A small helical binder faces a chemical problem on this DUF3189 family protein from Halanaerobiaceae. The site combines aromatic and aliphatic side chains, which favor burial, with loops whose charges and backbone groups need water or a polar partner. The binder must cover the first without stranding the second.

Target sequence: MIWEMGLNWLSNTNFQRSVKLSIIFCCQEMSLLSYFAVEAYLHQSCKPSYEEIMTVIEEKYTIMNKPAAGELIRLTNNTYLLEVKKYYEIVRKALIGYNKIFTNDCKIVFLNLNKYENYLIKTGYFLKKLKLNYLSKKIITYGLKYSAAELLKQSWKLET

Starting minibinder, 63 residues: MEDDDDDFEFDDEELDEDQKAAAEKYKEALQASLAQMSEDDSDSLRIHLRALFKELKKQQSKR

The two are predicted to dock like this:
């Protein structure tokens, strides 16, 4: 409420800035889930299968490093991946406001990847905290199969 | 004051007066949203948001 009232009059201003924010993938923690979504998006013209995407991310990524707090990982000139922890709604509103004031692009599409975390994926995250990395990777991979169809569909909807 | 360390810094050097006023209202809305949260959540989120805005400023300078 207060955010939207504070930003309404900003809709009539144009700001010329160097940063362009068009699509932001938001995850609670960076994981195979976030990498899967990103690869599906980056290769959406080919509409890759679950297996094709998993092959690519397993070759690129062995152990996922924790990003610095607030780190924007650039995917293209105008698309990013951001770890938001449990603060998705506040970070989303903050970025919308920032974009309206400090950039020249008022449209941002957010994909909240947290909603694709099922019980198996969350169990894998817990196992990783216990330093059981091999088992964690296997159970996340298996859990990702249950979310893959919807995640592919959502990633393929995003314009480039 | 040291309490001002909770303020978010934005690069407003190229903003006109209307844009500066908008930035101040944005800061106020952000602080009000944080004030509605628990102290622990608010502290964690402030750290995250400060780092994010710093990164956005850094991305702007690279262009």
């Amino acid at each position: 409420m207060i955010w939207e009232m504070g930003l309404n009059w900003l809709s009539n201003t144009n700001f010329q800035r160097s940063v362009k924010l068009s699509i932001i993938f938001c995850c609670q923690e960076m994981s195979l889930l976030s990498y899967f979504a990103v690869e599906a998006y980056l290769h959406q013209s080919c509409k890759p299968s679950y297996e094709e995407i998993m092959t690519v991310i397993e070759e690129k990524y062995t152990i996922m490093n924790k990003p610095a707090a607030g780190e924007l990982i650039r995917l293209t000139n105008n698309t990013y991946l951001l770890e938001v922890k449990k603060y998705y709604e506040i970070v989303r509103k903050a970025l919308i406001g920032y974009n309206k004031i400090f950039t020249n692009d008022c449209k941002i599409v957010f994909l909240n990847l947290n909603k694709y975390e099922n019980y198996l994926i969350k169990t894998g995250y817990f196992l990783k905290k216990l330093k059981l990395n091999y088992l964690s990777k296997k159970i996340i991979t298996y859990g990702l199969k249950y979310s893959a169809a919807e995640l592919l569909k959502q990633s393929w909807k995003l314009e480039t | 004051m040291e309490d001002d360390d909770d303020d978010f810094e934005f690069d407003d050097e190229e903003l006109d007066e209307d844009q500066k006023a908008a930035a101040e209202k944005y800061k106020e809305a952000l602080q009000a949203s944080l004030a509605q949260m628990s102290e622990d959540d608010s502290d964690s989120l402030r750290i995250h948001l400060r780092a994010l805005f710093k990164e956005l400023k850094k991305q702007q300078s690279k262009r």

All structures and binding effects here come from computation, not from measurement. Each step mutates the reference, meaning the best design so far, and is compared with it.

Step 1 combines A22D and E55Y in the binder. A22 only grazes target I101, and E55 grazes target G70 and L72. The modelled interaction is essentially unchanged, so neither is kept. In a shifted pose, D22 rests on I101, while Y55 lies against target E71 and L72 and hydrogen-bonds to the L72 backbone. Extra contacts need not bring a net benefit.

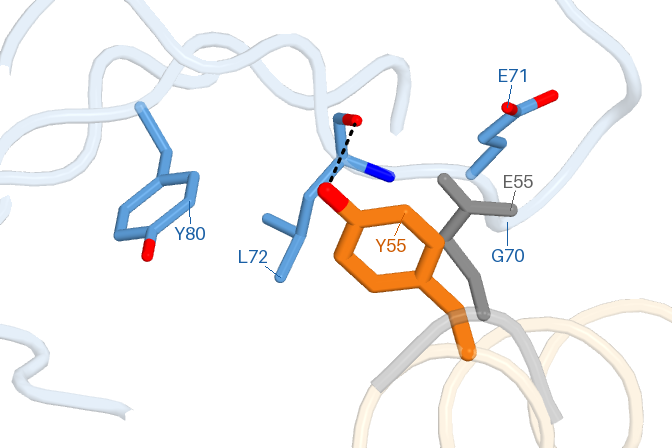
E55Y near target G70, E71, L72 and Y80, with the old side chain gray, the new one orange and target residues blue. Only one of the repeated predictions is pictured each time, with dashes for its possible hydrogen bonds; the text follows the consensus of the predictions, so the two can differ.

Step 2 makes D11E, lengthening an acidic loop residue that just reaches target F102. The result is a predicted loss. E11 finds no steady partner and the pose moves, although binder F53 gains contact with target A94. A longer acid probably offers this aromatic patch little.

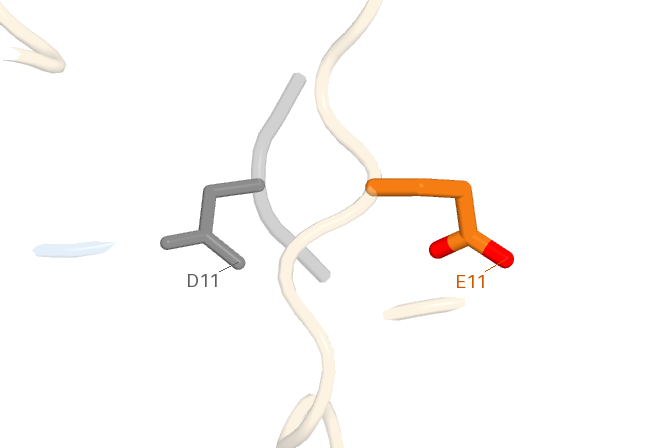
D11E, with the old binder overlaid on the new pose and no target residue close enough to draw.

Step 3 pairs F10V with E55T. The binder's F10 sits against target Y98 and F102, while E55 skims target G70 and L72. This variant is inferior by the score and has no reliable placement. Losing the ring is a plausible cause, but the pair cannot be separated here.

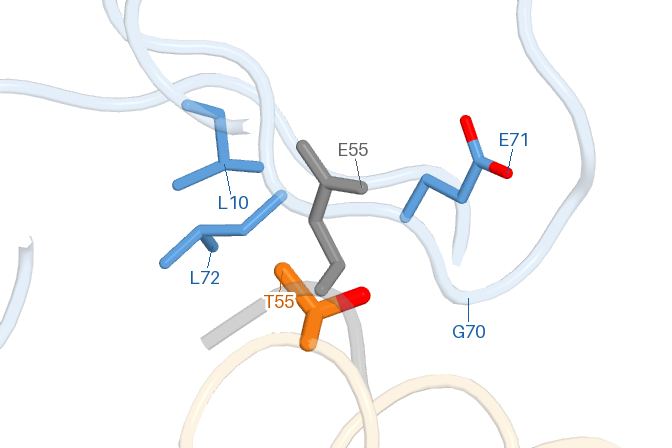
E55T with target L10, G70, E71 and L72.

Step 4 tries D11W at the aspartate bordering target F102. The modelled interaction gets weaker, and the binding arrangement becomes uncertain. Tryptophan may be too bulky for this loop position, despite its aromatic neighbor.

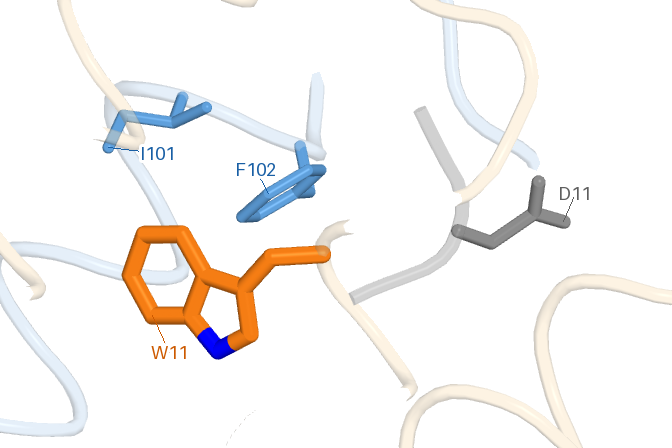
D11W overlaid on the earlier pose, beside target I101 and F102.

Step 5 joins E55T to Q59I on the binder's third helix. E55 lightly touches target G70 and L72, and Q59 brushes target S18, V19 and L72. The pair gives a predicted gain and enters the reference. T55 now packs against L72, and I59 against target V19 and Y80. As the pose shifts, binder L52 forms a backbone-to-backbone hydrogen bond with G70, and binder H48 and A51 meet target K85 and G70, respectively. Branched, less polar side chains appear to suit this largely nonpolar surface, though neither earns the credit alone.

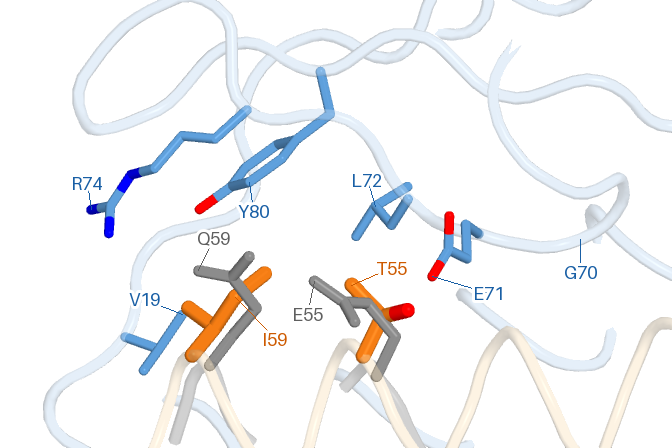
Q59I and E55T among target V19, G70, E71, L72, R74 and Y80.

Step 6 makes Y26R on the second helix. The tyrosine lies across target A94, G97, Y98 and I101 and hydrogen-bonds to the A94 backbone. A large predicted loss follows, with no dependable pose. Arginine can donate hydrogen bonds, but its flexible, charged chain probably cannot replace a flat ring on this hydrophobic face.

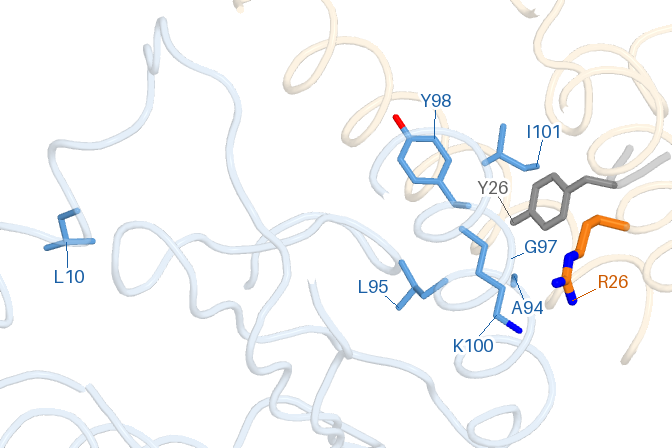
Y26R with target A94, L95, G97, Y98, K100 and I101.

Step 7 introduces A23I and L30N. Binder A23 nestles against target F102, and L30 grazes target A94. The modelled interaction gets much weaker, and the complex is poorly defined. Isoleucine may crowd a tight spot, or asparagine, a poor helix former, may unsettle the second helix.

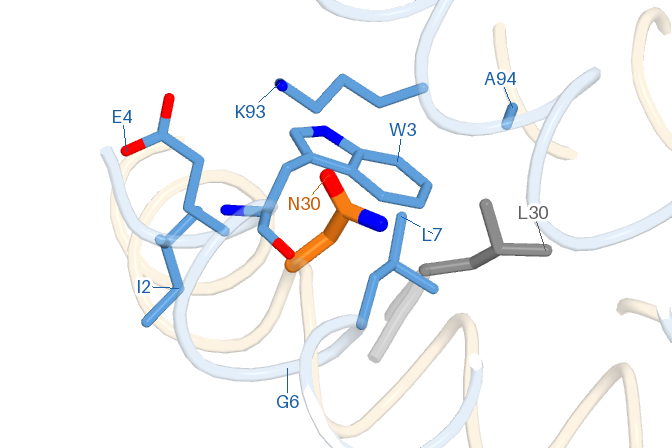
L30N overlaid on the earlier pose, near target W3, L7, K93 and A94.

Step 8 tests L15W with S33R. Binder L15 leans on target F102, whereas S33 has no lasting target contact. By the score, the variant is far inferior. No trustworthy pose emerges, so crowding by tryptophan near F102 remains only a guess.

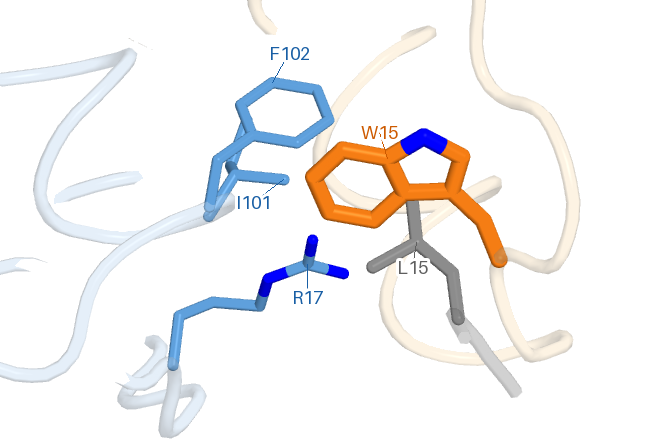
L15W overlaid on the earlier pose, with target R17, I101 and F102.

Step 9 makes L45F, enlarging a leucine that rests on target Y87 and I90. The modelled interaction weakens. F45 keeps both partners and adds target V91, and the second helix picks up target W3 and L10. However, binder D41 loses its hydrogen bond and packing with Y87, and binder H48 leaves target K85. The ring seems to gain contacts at its neighbors' expense.

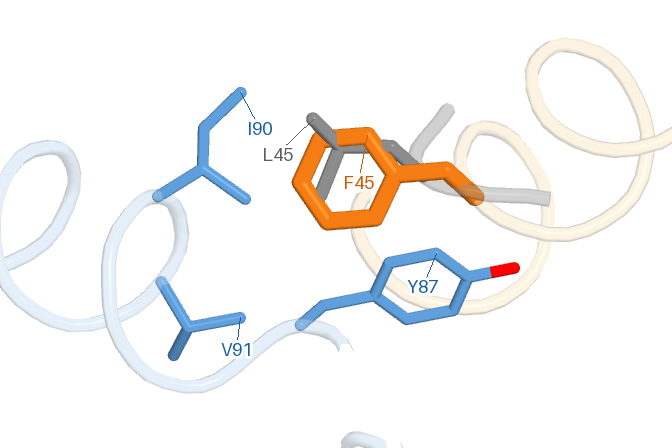
L45F beside target Y87, I90 and V91.

Step 10 combines H48I and A51E. Binder H48 contacts target A69, G70 and K85, and A51 contacts G70. This design is superior by the score and becomes the reference. I48 sits among target A69, K85 and Y87, while E51 extends over target A68, G70 and E71. Broader coverage of these loops may outweigh the repulsion between E51 and E71, but the individual contributions are unresolved.

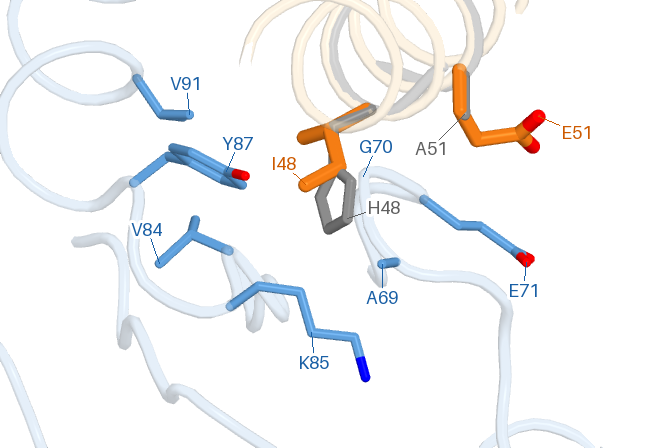
H48I and A51E with target A69, G70, E71, K85 and Y87.

Step 11 applies L30F and F53L. Binder L30 skims target A94, and F53 packs against target Y98. The predicted loss is large. F30 reaches target I90, but L53 has no stable partner. Although binder F10 and Q19 gain target I101, binder Y26 loses its packing on A94 and Y98 and its hydrogen bond. Disturbing that tyrosine probably costs more than the new contacts return.

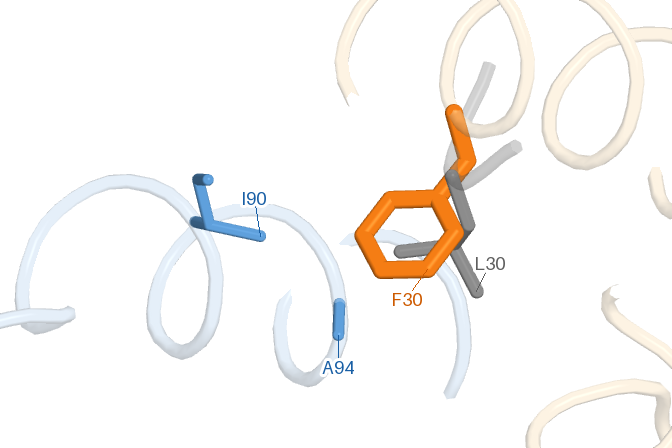
L30F near target I90 and A94, with the old binder overlaid on the new pose.

Step 12 brings in L45Q and L49Q. Binder L45 covers target Y87 and I90, and L49 lightly meets target V91 and A94. The modelled interaction becomes far weaker, with no convincing placement. Two amides are likely a poor match for this greasy stretch.

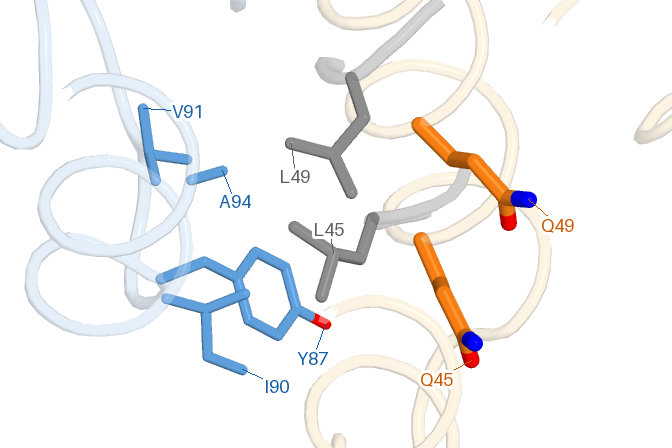
L45Q and L49Q with target Y87, I90, V91 and A94.

Step 13 makes I48Q, replacing the isoleucine that touches target A69, K85 and Y87. The score is about level, and the reference keeps I48. Glutamine meets the same partners, suggesting that this position need not be strictly hydrophobic.

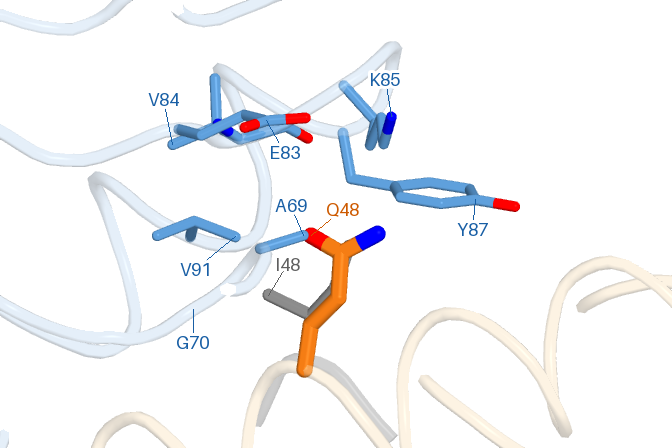
I48Q among target A69, G70, K85 and Y87.

Step 14 couples D41I with E51L. Binder D41 forms a salt bridge with target K86, and both hydrogen-bonds to and packs against target Y87. E51 lies along target A68, G70 and the like-charged E71. The outcome is a large predicted loss, and the pose is unresolved. Isoleucine cannot make D41's polar bonds, which may outweigh any relief of repulsion at 51.

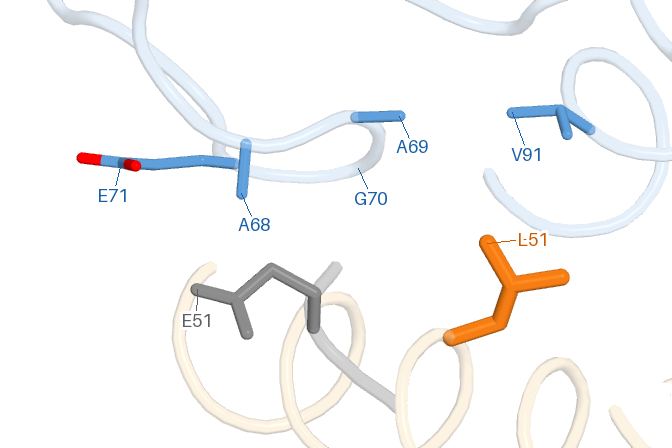
E51L overlaid on the earlier pose, with target A68, A69, G70 and E71.

Step 15 makes F10A and S44P. Binder F10 touches target Y98 and F102, and S44 touches target Y87. The variant is far inferior by the score and lacks a credible pose. Alanine removes the ring and proline tends to disrupt a helix, so either could be responsible.

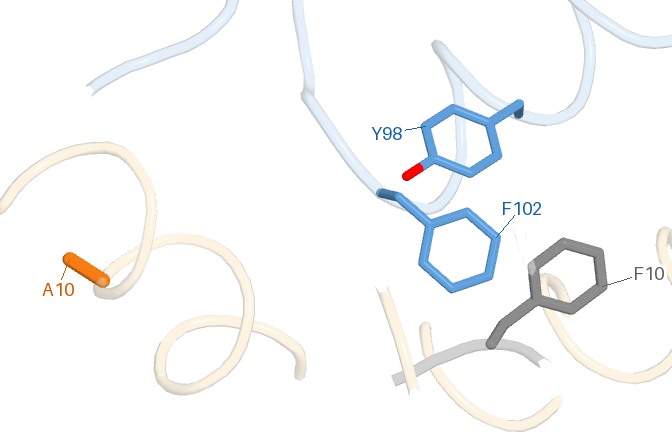
F10A overlaid on the earlier pose, beside target Y98 and F102.

Step 16 pairs L45Q with L56I. Binder L45 rests on target Y87 and I90, while L56 spans target L21, L72 and Y98. The modelled interaction weakens greatly. Q45 retains its partners, but I56 keeps only Y98. In the shifted pose, binder M37 leaves Y87 and binder Q60 loses its hydrogen bond to the target F102 backbone. Both the polarity at 45 and the altered branching at 56 may matter.

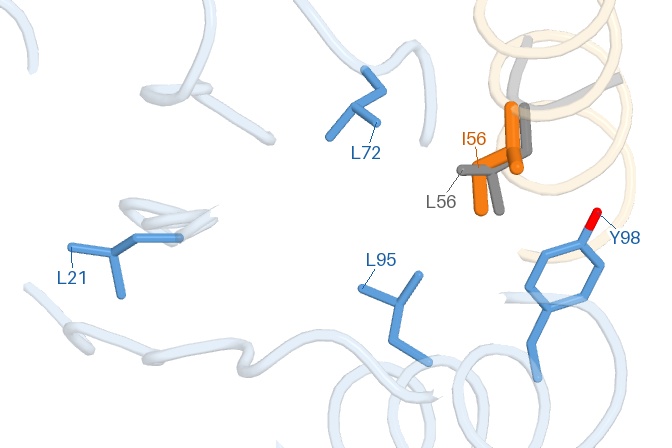
L56I with target L21, L72, L95 and Y98.

Step 17 makes D11P at the loop aspartate that barely reaches target F102. It yields a predicted gain and is kept. P11 packs against both target Y98 and F102. Its compact, rigid ring may steady the loop and fit where a longer acid or a bulky tryptophan does not.

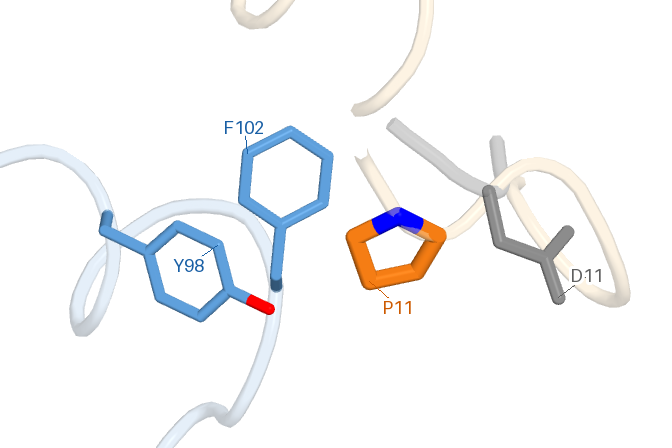
D11P with target Y98 and F102.

The best design carries D11P, H48I, A51E, E55T and Q59I. It is far superior to the start by the score, and its interface is predicted with confidence.

Final sequence: MEDDDDDFEFPDEELDEDQKAAAEKYKEALQASLAQMSEDDSDSLRIILRELFKTLKKIQSKR

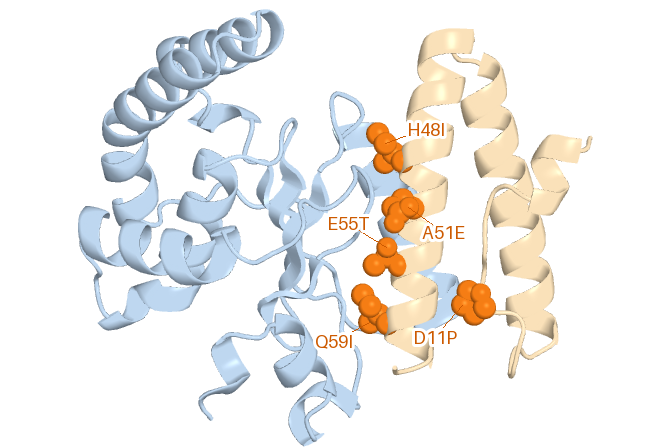
The final complex, with the target pale blue, the binder pale orange and side chains that differ from the start as orange spheres.

The predictions favor close nonpolar cover of the target's Y98, I101 and F102, supplied by binder F10, P11, L15, F53 and especially Y26, which also hydrogen-bonds to the target backbone. They favor leucine at binder 45 against target Y87 and I90, leucines at 52 and 56 around target L72, and branched T55 and I59 beside them. Polar support comes from binder D41, paired with target K86 and Y87, and from Q60, bonded to target Y98 and the F102 backbone. Binder position 48 accepts isoleucine or glutamine.

The predictions disfavor arginine at binder 26, glutamate or tryptophan at 11, and phenylalanine at 45. Paired mutations also argue, less directly, against removing the rings at 10 and 53, making 45 and 49 polar, losing the acid at 41, or putting proline at 44.